A minibinder against the Ci repressor of phage 186

Our subject is a patch of beta strands on the Ci repressor of phage 186, where nonpolar side chains lie among charged residues and neighboring loops. A 65-residue minibinder with three helices covered this surface. The structures and outcomes that follow were all computed, so every statement about binding is a prediction from a modeled interface and not a measurement.

The target sequence, which may be one domain of the protein: MEWLVTGAGRKFDDGQLDIFKIPKKKLIDGQLFDANYLMFDKAFFLPSQPQMKEPQVILDGEIQYIADCKFAEVYDGKWLVDIEGKISIRDLTRIPIRRVRVSGVGMAFDCELDDIKVLARIVMTCS

The starting binder: SESEAELERKYLKYEVQLFASNDDASEDEQIAFLLRLRGATRSERIELYKEAHRRYKALLRRRAQ

Here is the predicted structure of the unmutated complex.
């Protein structure tokens, strides 16, 4: 089953812990930079909860986020997005007919969902 | 009245804060801490999460100097 792990959150192969080795990224001035890794205990995921498929840790200043880069659809919540080449973490609110309200940084605005690139779903915020 | 899982999720962020924010924490240090959590009783596990939180706050204070 080890070959089923995601590329970003590989299962630690000690046979006993089910620890993820999660890439850490620093978000600086709209860009992501690779850093070291977070070791994360898979036992935290309860049987009734969806498991992350491609987890990453994003550091934005003094706030730590855990994100999943694999998701089926964009829904209301906190997301890592690329807007005109600048990467940021934003609150998205779906508006009918493939539109979204983008908020959480400066002035809120509406756009078509296809006007932005959604990179990951924010699963946990640590602040 | 909180479920055990909900309580542990509530404290898990302290461990994430400590090791995600500390660039000098090795994989071996992180694994050692996770093994302590796995071997601990529930009350011991809660104290370990509080330890992680205290270490995180100490890290922030050092960076502010």
């Amino acid at each position: 089953m080890e070959w089923l792990v995601t590329g970003a959150g590989r299962k630690f192969d000690d046979g006993q812990l089910d620890i993820f080795k999660i890439p850490k990224k620093k978000l600086i001035d709209g860009q992501l930079f690779d850093a070291n890794y977070l070791m994360f205990d898979k036992a935290f995921f309860l049987p009734s909860q969806p498991q992350m498929k491609e987890p990453q840790v994003i550091l934005d200043g003094e706030i730590q986020y855990i994100a999943d880069c694999k998701f089926a659809e964009v829904y209301d919540g906190k997301w890592l997005v690329d807007i005109e080449g600048k990467i940021s973490i934003r609150d998205l609110t779906r508006i009918p007919i493939r539109r979204v309200r983008v908020s959480g940084v400066g002035m809120a605005f509406d756009c078509e969902l296809d006007d932005i690139k959604v990179l990951a779903r924010i699963v946990m915020t640590c602040s | 009245s909180e479920s055990e899982a909900e309580l542990e999720r509530k404290y898990l962020k302290y461990e994430v804060q400590l090791f995600a924010s500390n660039d000098d924490a090795s994989e071996d240090e992180q694994i050692a801490f996770l093994l302590r959590l796995r071997g601990a009783t529930r009350s011991e596990r809660i104290e370990l999460y509080k330890e992680a939180h205290r270490r995180y706050k100490a890290l922030l204070r050092r960076r502010a100097q």

At the outset, the binder's first helix lay over target F40, M124 and C126, and the loop after it formed salt bridges with target K24 and K26. The second helix covered target L17, I19 and M39, while the third reached target E62 and Q64. Each variant was made by mutating the working design, meaning the best binder so far, and was compared with it.

1. Bearing the V16M substitution, the binder was predicted to bind the target less strongly. In the first helix, V16 had rested against target F40 and C126. Methionine kept both and also reached target L38 and I66, so the contacts alone did not explain the loss. Perhaps a long, flexible side chain cost more to hold in place than a compact, branched one. The starting binder remained the working design.

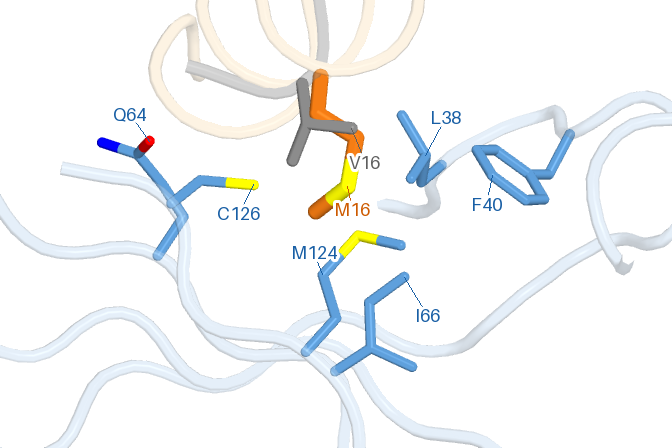
V16M, with the old side chain in gray, the new one in orange, and target L38, F40, I66, M124 and C126 among the residues in blue. In every panel, a dashed line is a polar contact in that particular model; the discussion ignores those that don't recur across predictions.

2. A20G/E27L was a predicted loss for binding. Binder A20, in the first helix, had made a backbone hydrogen bond to target K24, and binder E27, in the second, had paired with target K21 and touched M39. The variant could not be placed on the target with confidence. Glycine tends to loosen a helix and leucine cannot form a salt bridge, so either might have contributed. Neither was kept.

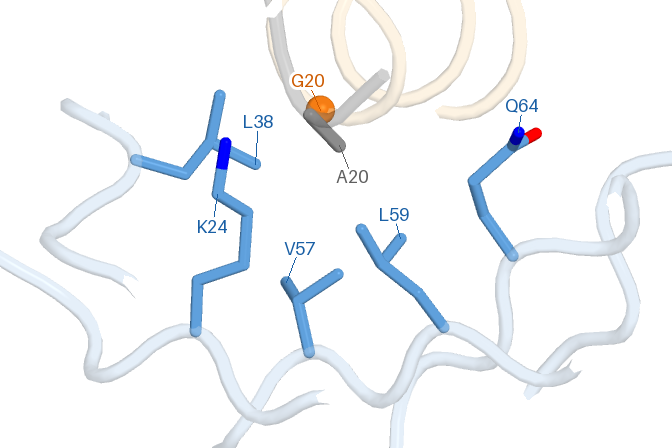
A20G, shown with target K24, L38, V57, L59 and Q64.

3. The model said F19T/L35F greatly weakened the interface with the target. Binder F19, in the first helix, had only grazed target K24 and L38, while binder L35, in the second, had leaned on target L17. No reliable arrangement of the complex emerged, and those modest contacts gave little explanation for so large a loss. The pair was set aside.

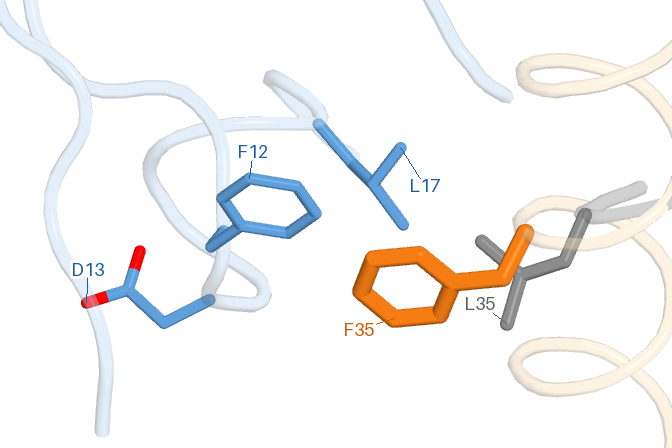
L35F, shown with target F12, D13 and L17.

4. For this binder, L12Q/A25V was predicted to help binding. In the first helix, L12 had sat against target F40 and M124, whereas glutamine formed a hydrogen bond to the backbone of target F44. In the binder's loop, A25 had brushed target N36, and valine found no steady partner. Elsewhere, binder R38 gained contact with target F44, although binder L34 left target I19 and binder Y56 lost its bond to the target E62 backbone. An amide suits the exposed backbone of a loop, which may explain the gain, but the two mutations were never separated. Both entered the working design.

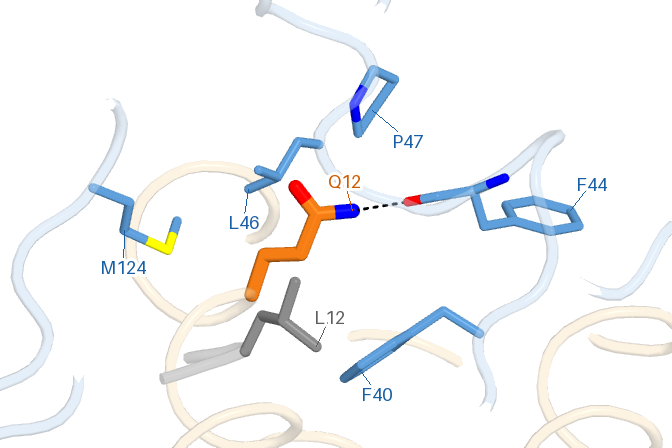
L12Q, shown with target F40, F44, L46, P47 and M124.

5. With A5E, the binder was expected to bind with about the same strength. Neither alanine nor glutamate at this early position in the first helix touched the target steadily. The binder shifted, bringing its I31 and L34 onto target I19 while parting its E15 from target F40 and its R38 from target F44. Those changes may have balanced out, and the working design kept alanine.

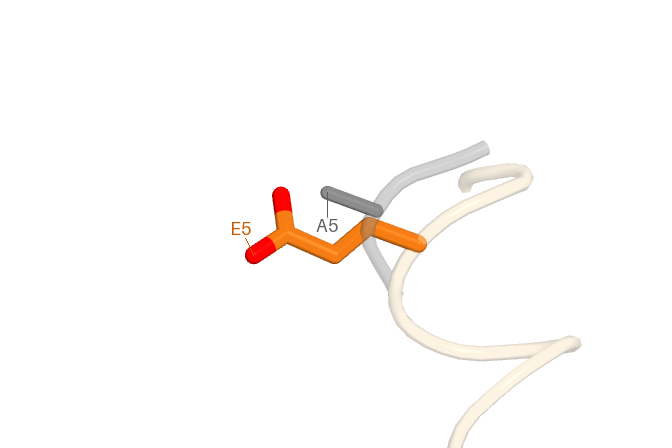
A5E, with no target residue near enough to be drawn.

6. Q30F was a large loss for predicted binding. Binder Q30, in the second helix, had both lain against target M39 and hydrogen-bonded to its backbone. With phenylalanine there, the model found no convincing placement for the binder. An aromatic ring cannot replace an amide's bond to a strand backbone, and its bulk may have crowded the site as well. Glutamine stayed.

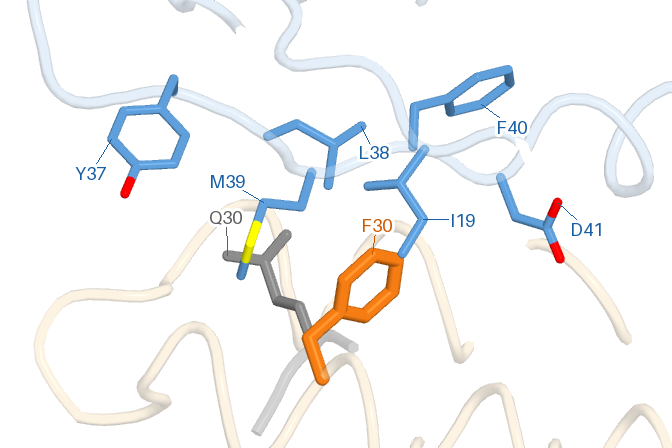
Q30F, shown with target I19, Y37, L38, M39, F40 and D41.

7. According to the model, D23P/Q30I weakened the interface. In the binder's loop, D23 had formed salt bridges with target K24 and K26, and proline made no lasting contact. Isoleucine at binder position 30 still touched target M39 but lacked the backbone hydrogen bond, and binder L34 lost its own contact with that methionine. Both mutations removed polar interactions, so the cost could not be assigned to either alone. The working design was unchanged.

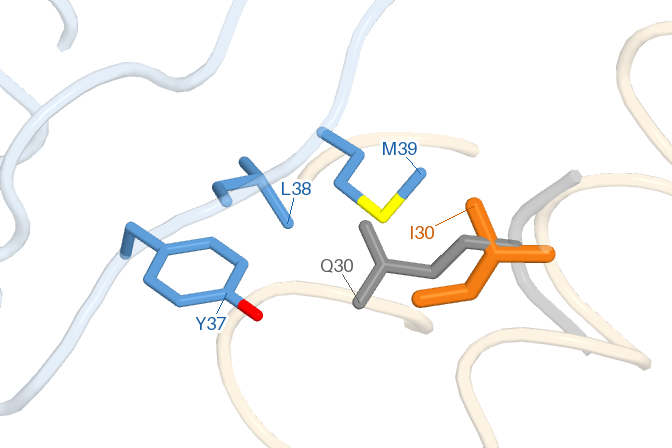
Q30I, shown with target Y37, L38 and M39.

8. For this binder, A20D/Q30F severely hindered predicted binding. Binder A20 had bonded through its backbone to target K24, and binder Q30 to the backbone of target M39, but the new complex was too uncertain for contacts to be read. Q30F had already caused a large loss alone, so we learned only that aspartate at position 20 did not rescue it. The pair was dropped.

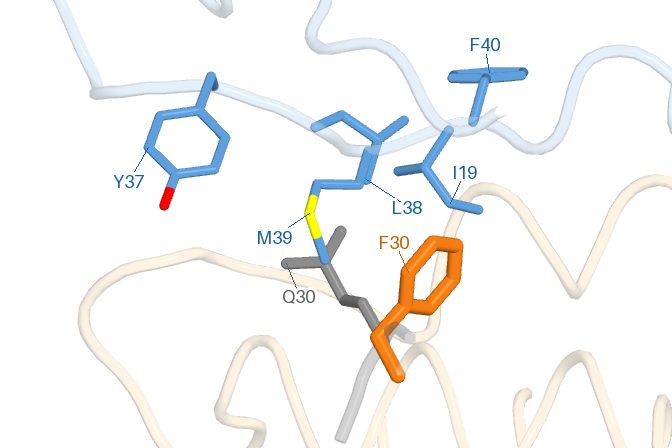
Q30F, shown with target I19, Y37, L38, M39 and F40.

9. Carrying K13L, the binder was computed to bind less strongly. In the first helix, K13 had lain against target C126, while leucine met target M124 in a shifted complex. Binder Q12 now touched target F44 but lost its hydrogen bond there, and binder E15 and V16 came away from target F40 and I66, respectively. New backbone hydrogen bonds, from binder F19 to target K24 and binder D23 to target N36, apparently did not compensate. Lysine was retained.

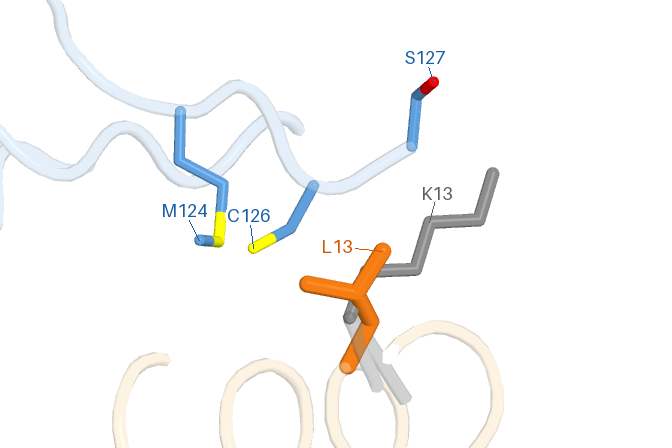
K13L, shown with target M124, C126 and S127.

10. L35F was roughly binding-neutral in the prediction. Where leucine in the second helix had touched target L17, phenylalanine reached target W3, G15 and I19, and binder E15 lost contact with target F40. The ring seemed to trade one set of contacts for another of similar worth. This also pointed to F19T as the likelier cause of the loss in variant 3, although the working design had changed since then. L35F was not carried forward.

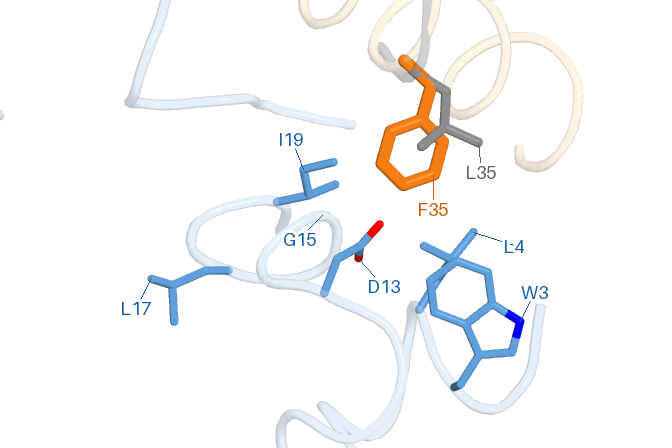
L35F, shown with target W3, L4, D13, G15, L17 and I19.

11. The model said F19Y/A20Q weakened the interface substantially. These neighbors in the first helix had both been near target K24, with F19 touching it lightly and A20 bonding to it through the backbone. The variant yielded no trustworthy bound structure. Both side chains grew, so crowding was a possible cause, though no modeled contacts could confirm it. Neither mutation was adopted.

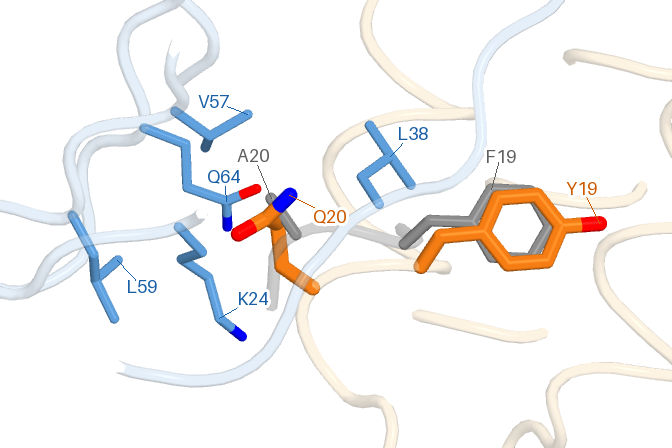
F19Y/A20Q, shown with target K24, L38, V57, L59 and Q64.

12. For this binder, K13M/R45W was expected to hinder binding. Binder position 13 moved from target C126 to target F44, while tryptophan in the third helix lost the contact that R45 had made with that same phenylalanine. The whole binder shifted: its Q30 gained a bond to the target Y37 backbone, but its E15 left target F40 and its V16 left target F40 and I66. The resemblance to K13L suggested that lysine helped seat the first helix, though R45W may have shared the blame. The working design stood.

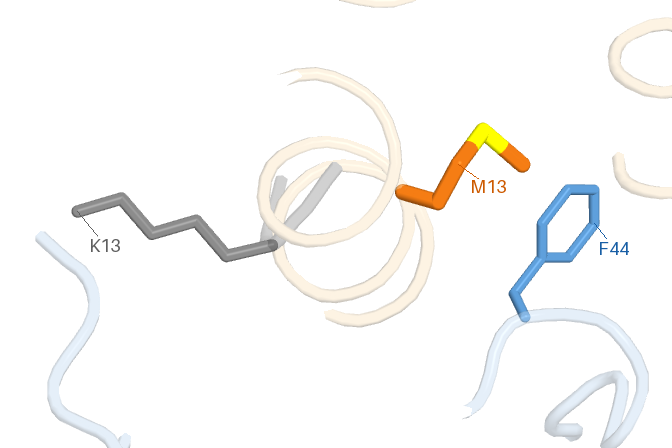
K13M, shown with target F44, with the old binder overlaid on the new pose.

13. Bearing V16I/L35R, the binder was predicted to bind the target more strongly. Isoleucine kept valine's contacts with target F40, I66 and C126 and added M124. Arginine lay against target L17, as leucine had, and binder L34 regained target I19. Unlike methionine, isoleucine adds bulk while keeping valine's branching near the backbone, which plausibly suited this nonpolar patch, although V16I was not tested alone. Both mutations joined the working design.

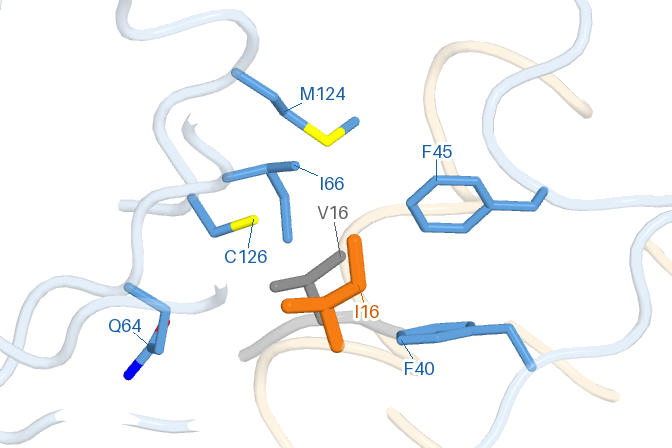
V16I, shown with target F40, F45, Q64, I66, M124 and C126.

14. R9N/A20E was a heavy loss for modeled binding. In the first helix, position 9 exchanged target S48 for L46, and binder A5 picked up target P47. Glutamate at binder position 20 met target L59 and Q64, but the backbone bond to target K24 disappeared. So did the salt bridge from binder D23 to that lysine, and the contacts of binder Q17 with target Q64 and C126. The larger side chain may have pried this end of the helix away, though R9N could also have mattered. Both were discarded.

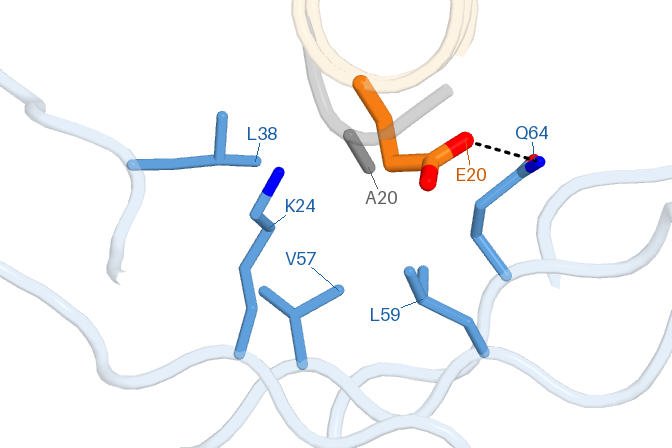
A20E, shown with target K24, L38, V57, L59 and Q64.

15. In the model, E15Y strengthened the interface with the target. Glutamate in the first helix had touched only target F40. Tyrosine nestled against target L38, F40 and F44 and hydrogen-bonded to the backbone of target M39. Its ring probably suited those nonpolar neighbors better than a charge did, while its hydroxyl offered a partner for the strand. Binder R9 and Q12 also engaged target Q49, and Q12 settled against target F44. Meanwhile, binder E27 lost its salt bridge to target K21, and binder R38 and R45 left target F44. E15Y became part of the working design.

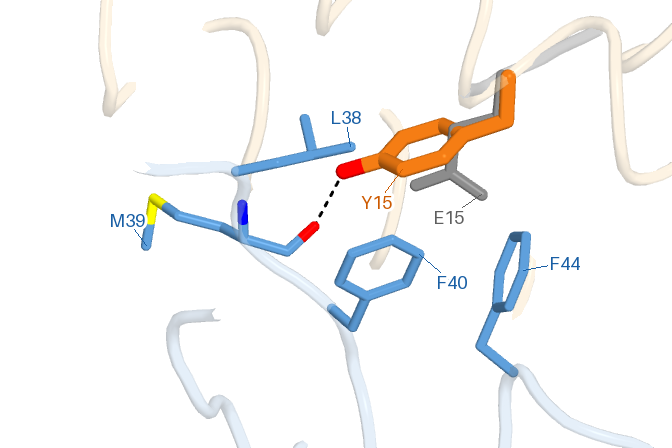
E15Y, shown with target L38, M39, F40 and F44.

16. For this binder, A5E/R35L was predicted to be about binding-neutral. Alanine had scarcely reached target L46, whereas glutamate rested on it and hydrogen-bonded to the side chain and backbone of target S48. Arginine had touched target L17 and formed a salt bridge with target D14, whereas leucine met target I19. Among other changes, binder E27 recovered its salt bridge to target K21 but lost a bond to target Y37, and binder R38 lost its bond to the target Q16 backbone. Gains and losses seemed to cancel, and the working design stayed as it was.

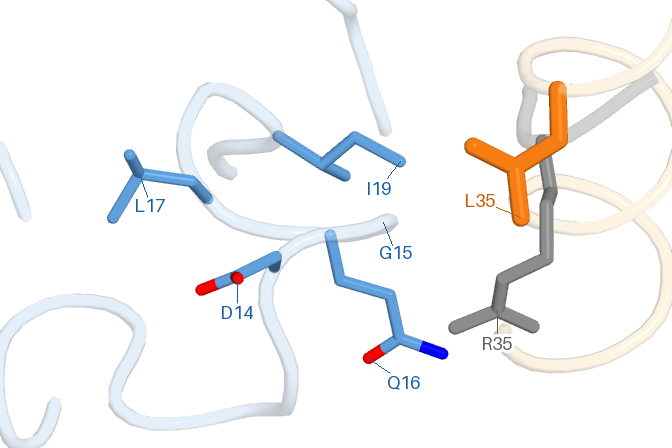
R35L, shown with target D14, G15, Q16, L17 and I19.

The best design overall was therefore variant 15, which carried L12Q/E15Y/V16I/A25V/L35R. Its interface was modeled with confidence, and its predicted binding was far better than that of the starting binder.

Its sequence: SESEAELERKYQKYYIQLFASNDDVSEDEQIAFLRRLRGATRSERIELYKEAHRRYKALLRRRAQ

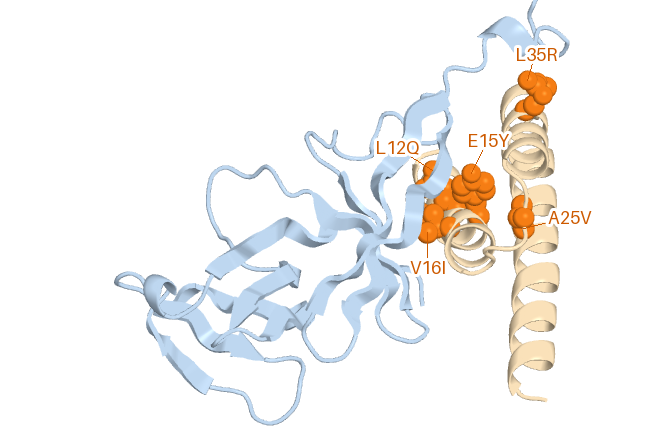
The whole final complex, with the target in pale blue, the binder in pale orange, and the side chains changed by L12Q/E15Y/V16I/A25V/L35R as orange spheres.

So what did this target want from a binder? The predictions favored a first helix that covered the nonpolar surface around target F40. Tyrosine at binder position 15, combining ring packing with a bond to the target backbone, was the one gain traced to a single mutation. Branched isoleucine at 16 and hydrogen-bonding glutamine at 12 were also favored, though each arrived with a second mutation.

Around that center, the predictions favored keeping binder Q30 for the target M39 backbone and binder K13 beside target C126. Evidence from paired mutations also supported keeping binder F19, the small, helix-forming A20 and the acidic D23 near target K24. In the second helix, nonpolar I31 and L34 covered target M39, and R38 paired with target D41, though none of these was varied. Binder positions 5 and 35 tolerated the alternatives tried. The changes to avoid, as modeled, were a nonpolar residue at binder position 13 or 30, methionine at 16, and replacements for alanine at 20, each of which came in a pair that fared worse.